A glutamate on an exposed strand is the landmark of this site on the CinA C-terminal domain-containing protein from Bacteroidota. The strand offers backbone hydrogen bonds, and the helices around it add further acidic side chains.

Target sequence: MEFQKNLLEYISQSLMTADETISVVESVTSGCLQLAFSQMPNASLFYKGGITTYTMAEKVRLLNVDPDEAEECDCVSENIAETMALNVARLFESDWSIATTGYCTPIRNSSYKIFAYFSFAYKGEIVLTKKLELHPKTQALNAQLYYTEFILGCFKSEINQLLILK

Starting nanobody: QVQLVESGGGLVQPGGSLRLSCAASGFTFNNHRMNWVRQPPGKGLEWVSGIRSVEGRKTYADSVEGRFTIIRDNDKKMVYLQMTSLKTEDTAVYYCARYYSSDSSSSFRHEGQGTQVTVSS

Predicted starting complex, target first:
């Protein structure tokens, strides 16, 4: 499994130039983001690590997601993604974080759609939260890969924007 | 449900002042930086100013620096834009926003209706 080399190199160089760190938390992408960060040049200098909180119980236990809110939305909402992003950054003590939660298969709880929310946090504030929808016939692994590459592309754009506006 | 409600726009002469307000609800206000973005007649969106939630640092577009001041009140969940020395070029619909990126229009969301500012003699 490989991601665009230029994208990975850009993110690596941006984080090293800023002397900043990142952590990730996944659900639906189930390790794809963690793999992508581990493939970046000099990852040990900026990538603090990541976790996959696959179930509601682990989102609640590890990341203090509100159990009533999680039950209402099947752990898939903007606010859940934002909570996951803020709290994984606290857990790893990183400057940046990325969180994702969503569906890679069309099921009853997703109203037979495939979509995910992702959120970026930077130094205790949410930088971006966004929903990505895919065609419901997209195969699950392809959905996970598309989410991951889209998220990385958005992250490249946001870190570039933040450096300009600092 | 996220809601941003802008107000305080109006008609003002060049050199005048206005204060825009934005009331926020439906999200954890203190977790988000806030921005003012404007849309001049027949033109695209233009970022005006931003304010961070944690350290409160303010940033401004070159065209408004020194004339506009962004303020937030976390207790009241309000963002303000104090505008002075207004110019006809400042005529636009003004939106407050949680997200904005010059690289991608998909970062901006119309979460409020905006407020019209018209600077005219």
């Amino acid at each position: 499994m490989e991601f665009q080399k230029n994208l990975l190199e850009y993110i690596s160089q941006s984080l090293m130039t800023a002397d900043e760190t990142i952590s990730v938390v996944e659900s639906v992408t189930s390790g794809c983001l963690q793999l992508a960060f581990s493939q970046m040049p000099n990852a040990s200098l900026f990538y603090k690590g990541g976790i996959t909180t696959y179930t509601m119980a682990e989102k609640v236990r590890l990341l203090n997601v509100d159990p009533d809110e999680a039950e209402e939305c099947d752990c898939v909402s903007e606010n859940i993604a934002e909570t996951m992003a803020l709290n994984v950054a606290r857990l790893f003590e990183s400057d940046w974080s990325i969180a994702t939660t969503g569906y890679c298969t069309p099921i009853r709880n997703s109203s037979y759609k495939i979509f995910a929310y992702f959120s970026f946090a930077y130094k205790g504030e949410i930088v971006l939260t966004k929903k990505l929808e895919l065609h419901p016939k997209t195969q699950a692994l392809n959905a996970q890969l598309y989410y991951t590459e889209f998220i990385l592309g958005c992250f490249k754009s946001e870190i570039n924007q933040l450096l300009i506006l600092k | 449900q996220v809601q941003l409600v802008e107000s305080g726009g109006g008609l003002v002469q060049p050199g005048g002042s206005l204060r825009l307000s934005c009331a926020a609800s439906g999200f954890t206000f203190n977790n988000h930086r806030m921005n003012w973005v404007r849309q001049p007649p027949g033109k695209g969106l233009e970022w005006v100013s931003g304010i961070r939630s944690v350290e409160g640092r303010k940033t401004y577009a070159d065209s408004v620096e020194g004339r506009f001041t962004i303020i937030r009140d976390n207790d009241k969940k309000m963002v303000y834009l104090q505008m002075t020395s207004l110019k006809t070029e400042d005529t636009a619909v003004y939106y407050c926003a949680r997200y904005y990126s010059s690289d991608s229009s998909s970062s901006f969301r119309h979460e409020g209706q905006g407020t019209q500012v018209t600077v005219s003699s």

Numbering runs sequentially along each chain, not by an antibody scheme. All structures and effects described here came from computation, and none was measured at the bench.

At the start, the nanobody's N31 paired backbones with target I126, while its R33, R52 and S53 surrounded that glutamate, E125. Its Y99 lay along the strand, and its R98 and R109 formed salt bridges with target E78. Each design was made from the current lead, which was replaced only when predicted binding improved.

## Design 1: R52L and S106N

R52 formed a salt bridge with target E125, and S106 grazed target K130. With both swapped, predicted binding was stronger, and this became the current lead. L52 packed against target Y122 and E125, and the binder's R33 gained backbone pairing with target I126. N106 stayed peripheral, so leucine packing is the likelier explanation, though it was not isolated.

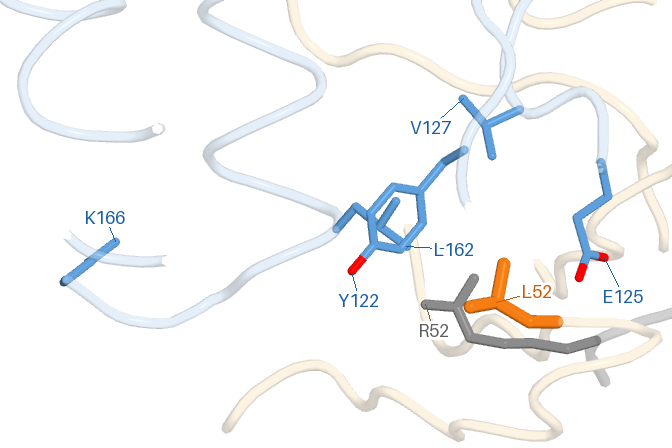
R52L near target Y122, E125 and L162, with the old side chain gray, the new one orange and target residues blue. Dashes in these pictures mark polar contacts in a single prediction; the text follows the consensus of the predictions, so the two can differ.

## Design 2: Y100H

Y100 brushed target E158 and Q161. Histidine was predicted to be very harmful. It hydrogen-bonded to Q161, as did the binder's R33, while the binder's N31 lost its packing on target L86. The contacts hardly explain so large a loss, but a bigger, less polar ring may suit this loop.

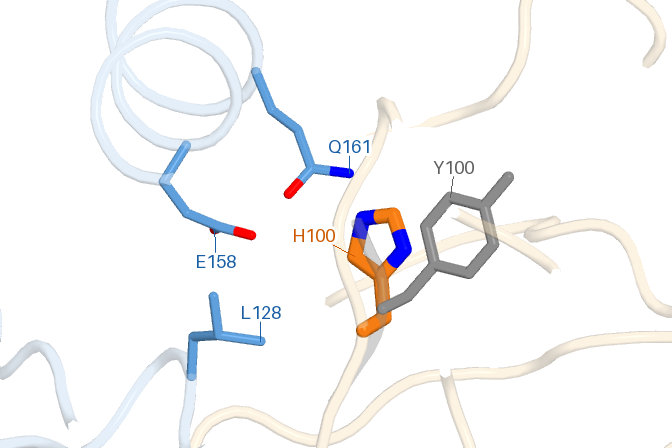
Y100H beside target L128, E158 and Q161.

## Design 3: Y99R and S105Q

Y99 hydrogen-bonded to target E82 and rested on L128 and T129, while S105 bonded to target K130. Predicted binding was far weaker, and the nanobody could not be placed reliably. Arginine may replace the flat ring poorly despite the nearby acid, but either swap could be responsible.

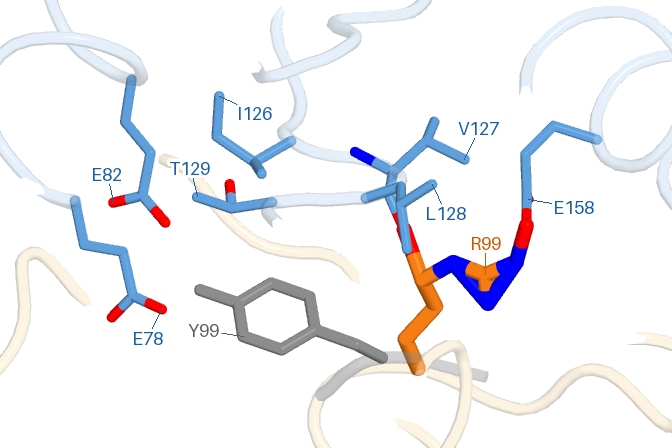
Y99R among target E82, L128 and T129.

## Design 4: S101G and S107G

S101 lightly touched target L128, S157 and Q161, and S107 just reached target K130. The pair was predicted to be very harmful. G101 skimmed target L128 and E158, and G107 made no lasting contact. Two glycines may have left the long third binding loop too flexible.

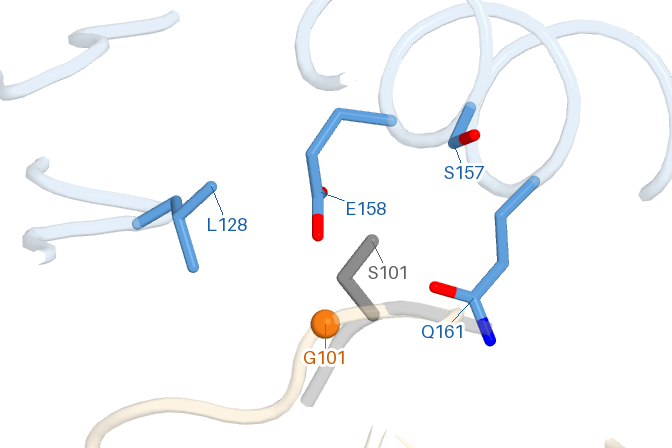
S101G near target L128, S157, E158 and Q161.

## Design 5: N35S

N35 had only marginal contact with target Q161. With serine, predicted binding was much weaker, and no dependable pose emerged. So small a contact cannot readily account for that; perhaps the asparagine supports the binding loops from beneath.

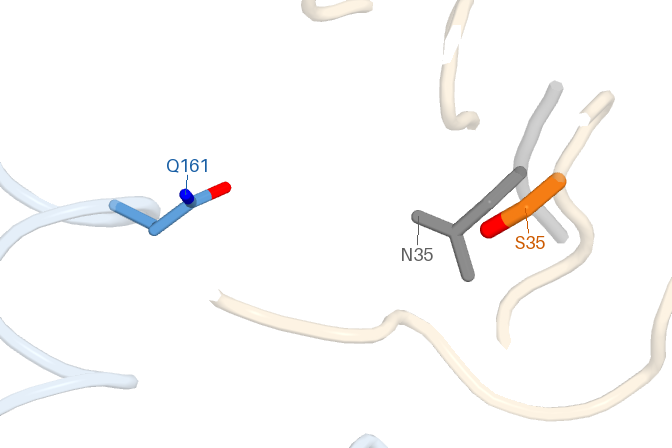
N35S beside target Q161.

## Design 6: H32Y and N106V

H32 sat against target I126, and N106 grazed target K130. The swaps were predicted to be harmful. Y32 kept the I126 contact and added packing and a hydrogen bond with target E82, while V106 packed against K130. These gains leave the loss unexplained: a busier interface need not be a better one.

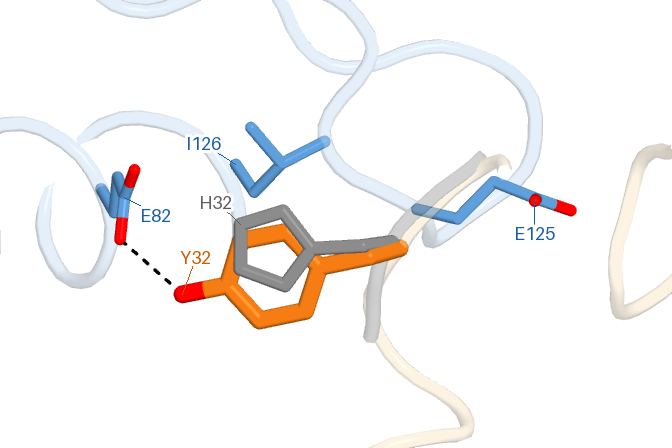
H32Y near target E82, E125 and I126.

## Design 7: R98S and S101D

In the current lead, R98 only skirted target E78 and V127, as S101 did target L128, S157 and Q161. Predicted binding was far weaker, with no trustworthy placement. Both swaps made the binder more negative, which probably suits this acidic surface badly.

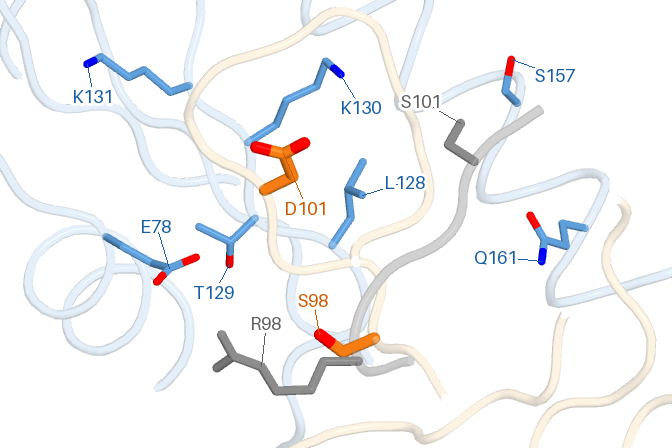
R98S and S101D laid onto the earlier design's pose, near target E78, L128 and S157.

## Design 8: E55F

E55 lay at the fringe of target Y122, K123 and E125. Phenylalanine was predicted to be very harmful, and the complex became uncertain. The carboxylate may have complemented K123, something a bulky hydrophobic ring would do poorly.

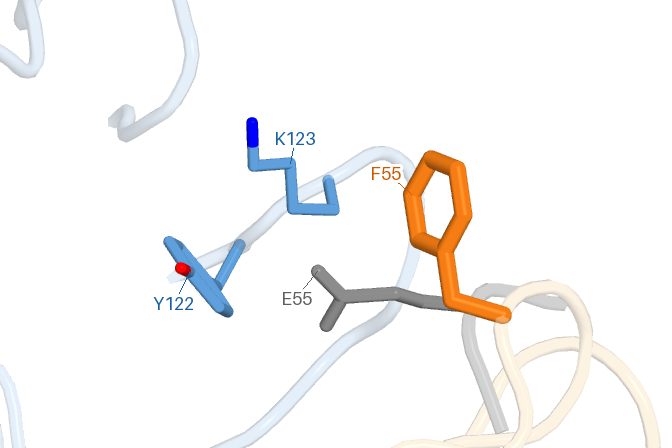
E55F beside target Y122 and K123.

## Design 9: L52R, S53K and S101H

L52 packed against target Y122 and E125, S53 held E125 through a backbone hydrogen bond, and S101 brushed target L128, S157 and Q161. Predicted binding was much weaker, without a convincing pose. The starting nanobody had accommodated R52, so crowding from the larger K53 or H101 may have contributed.

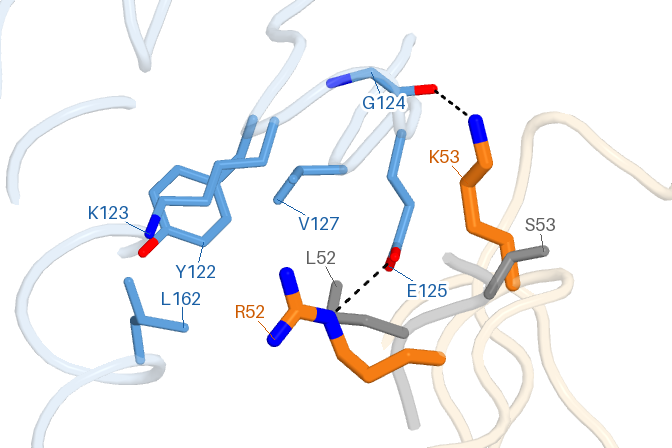
L52R and S53K near target Y122, K123 and E125.

## Design 10: L52H, S53Y and D103M

The same L52 and S53 next to target E125 were swapped, along with D103, which grazed target C154 and S157. This combination was predicted to be very harmful. No reliable arrangement was found. Two rings may not fit so close to the strand, although the methionine cannot be excluded as a cause.

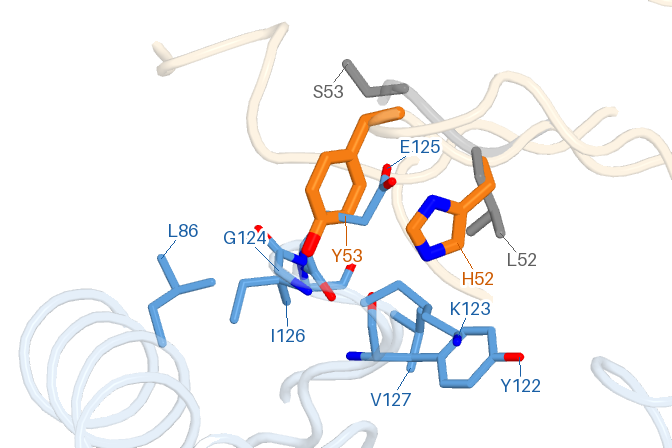
L52H and S53Y laid onto the earlier design's pose, near target Y122, E125 and I126.

## Design 11: R33K, R57K and Y100F

R33 bonded to the backbone of target I126 and V127 and formed a salt bridge with E158. R57 packed and hydrogen-bonded with target Y122, and Y100 brushed target E158 and Q161. Predicted binding was stronger, and all three swaps entered the current lead.

K33 kept the backbone pairing with I126, packed against target V127 and L162, and hydrogen-bonded to Q161. K57 and F100 made only light contacts. The slimmer lysine may fit better between strand and helix, but the credit belongs to the set.

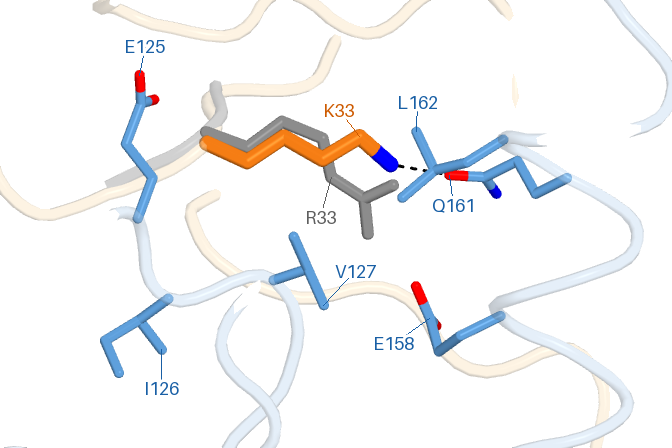
R33K among target I126, V127, E158, Q161 and L162.

## Design 12: N30H, S53G and S102D

N30 skimmed target E125, S53 made a backbone hydrogen bond to it, and S102 skimmed target S157. The swaps were predicted to be harmful. The contacts were essentially unchanged and offer no explanation; a looser loop or the added negative charge might be the cost.

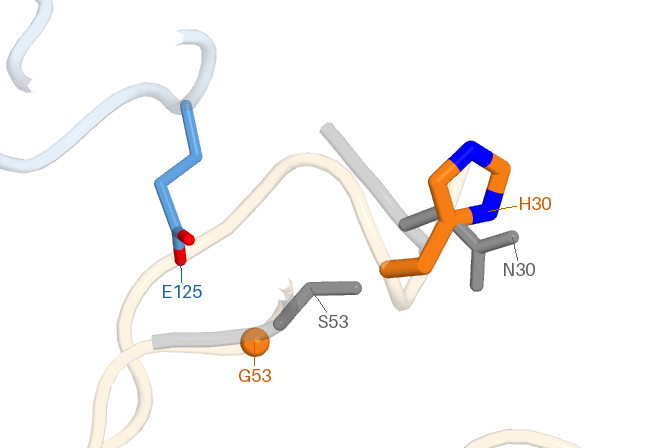
S53G and N30H around target E125.

## Design 13: R98S

By now R98 again formed a salt bridge with target E78. With serine as the only swap, predicted binding was far weaker. S98 had no stable contact, and the binder also lost Y99's bond to target E82, K33's packing on target L162 and S101's on target L128. The arginine probably both matches charge and positions the loop.

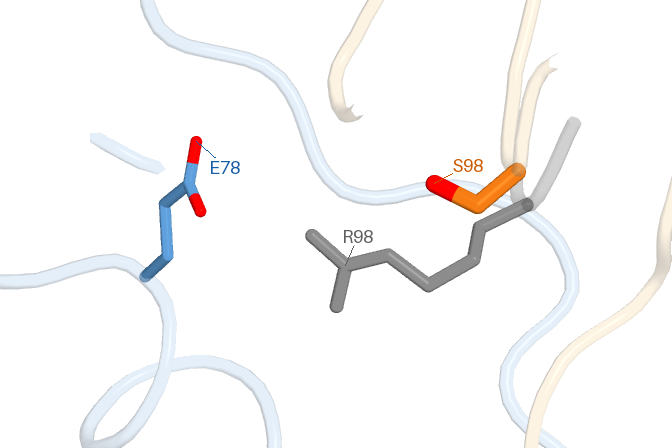
R98S beside target E78.

## Design 14: G56N

G56 had no persistent contact with the target. Asparagine was predicted to be helpful and joined the current lead. It made no lasting contact either, but the binder's S53 gained a hydrogen bond to target E125, and its K57 packed against target L162. The benefit was probably indirect, through the shape of the loop.

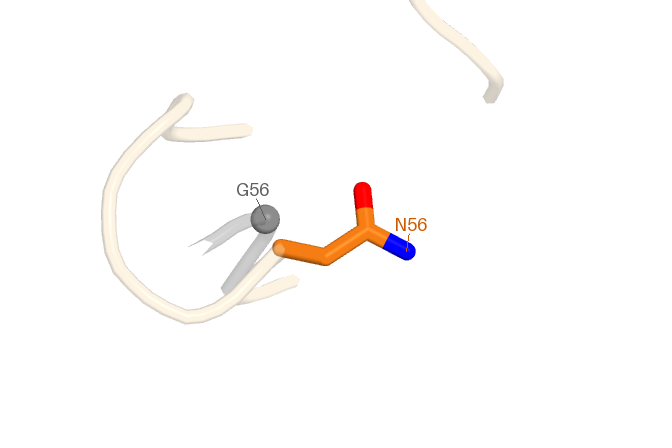
G56N, with no target residue close enough to draw.

## Design 15: N30S and F100Y

N30 just reached target E125, and F100 lightly touched target L128, E158 and Q161. The swaps were predicted to be harmless but brought no gain, so neither was kept. Both new residues stayed marginal, suggesting that the ring's hydroxyl matters little.

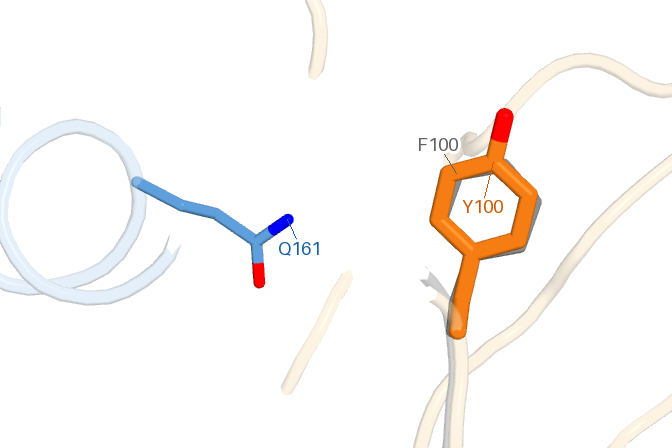
F100Y beside target Q161.

## Design 16: L52I, Y99V and S101G

L52 nestled against target Y122, E125 and L162. Y99 bonded to target E82 and covered T129 and L128, where S101 also packed. Predicted binding was much weaker, and the pose was unresolved. Valine lacks tyrosine's reach and hydroxyl, though isoleucine's different branching or glycine's flexibility could also have mattered.

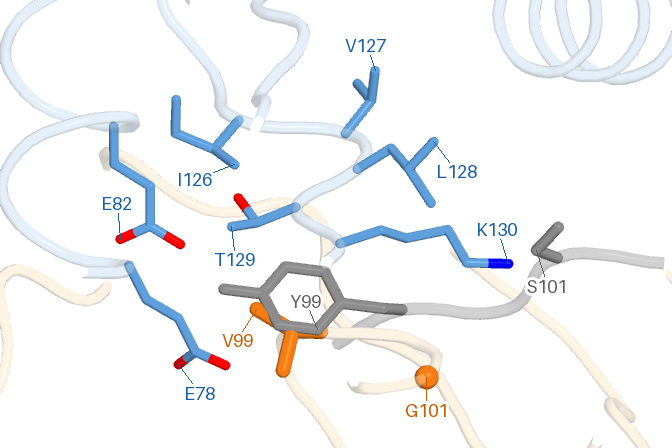
Y99V and S101G near target E82, L128 and T129.

## Design 17: L52G

This swap removed the leucine side chain lying against target Y122, E125 and L162. It was predicted to be very harmful, leaving no credible placement. As a lone swap, it suggests that this patch needs a side chain to fill it, although glycine may also loosen the backbone.

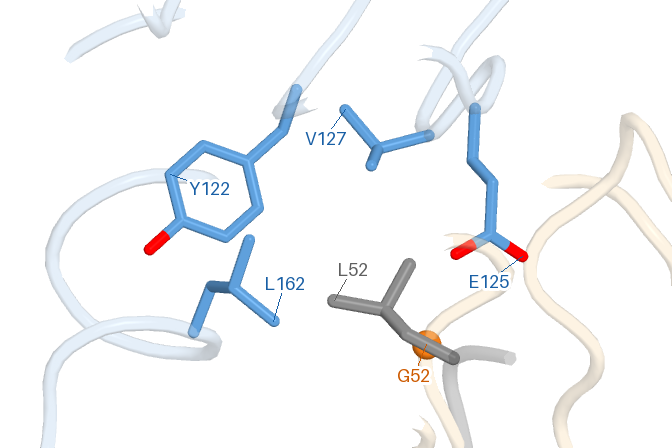
L52G laid onto the earlier design's pose, near target Y122, E125 and L162.

## Design 18: S102T

S102 made glancing contact with target S157. Predicted binding was about the same with threonine, and the current lead stood. T102 touched S157 just as lightly, so its extra methyl group apparently had little to do.

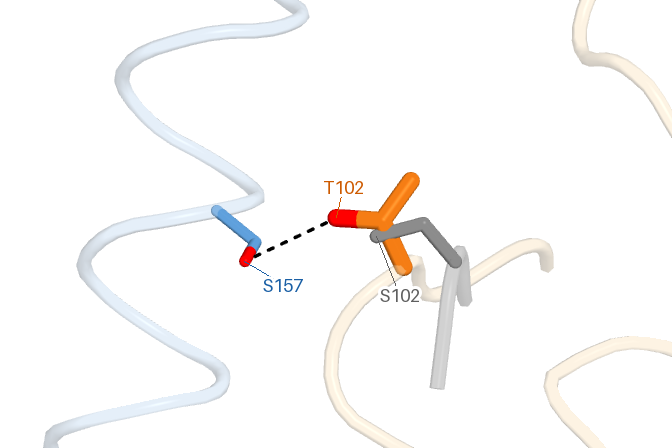
S102T beside target S157.

## What the target wants

The best overall was design 14, carrying R33K, R52L, G56N, R57K, Y100F and S106N. Its predicted binding was far stronger than the starting nanobody's, with moderate confidence in the modelled interface.

Final sequence: QVQLVESGGGLVQPGGSLRLSCAASGFTFNNHKMNWVRQPPGKGLEWVSGILSVENKKTYADSVEGRFTIIRDNDKKMVYLQMTSLKTEDTAVYYCARYFSSDSSNSFRHEGQGTQVTVSS

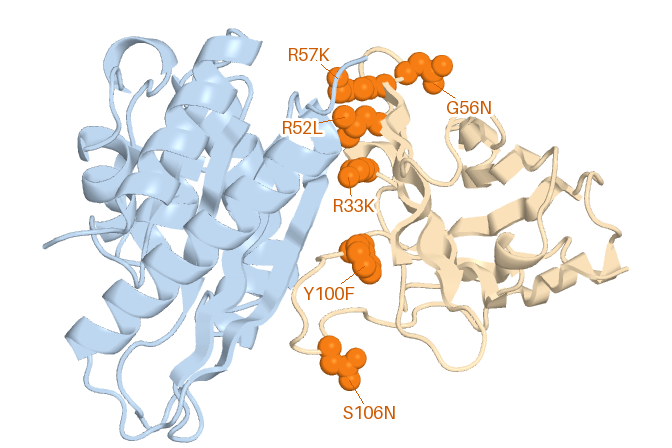
The whole final complex, with the target pale blue, the binder pale orange and side chains that differ from the start as orange spheres.

The predictions favored a binder that pairs its backbone with target I126 through positions 31 and 33 and fills the space alongside the strand. That meant leucine at 52 against target Y122, E125 and L162, a small serine at 53 bonding to E125, and tyrosine at 99 spanning target E82, L128 and T129. The evidence for 33, 53 and 99 came only from combined swaps.

They also favored matched charges: binder R98 and R109 faced target E78, binder K33 faced target E158, binder R72 faced target E125, and binder E55 faced target K123. Behind the main contacts, asparagine was preferred at binder positions 35 and 56, and phenylalanine or tyrosine over histidine at 100. The predictions argued against removing R98, stripping the side chain from 52 or putting phenylalanine at 55, and, less certainly, against bulk at 53 or extra glycines and acids in the long loop.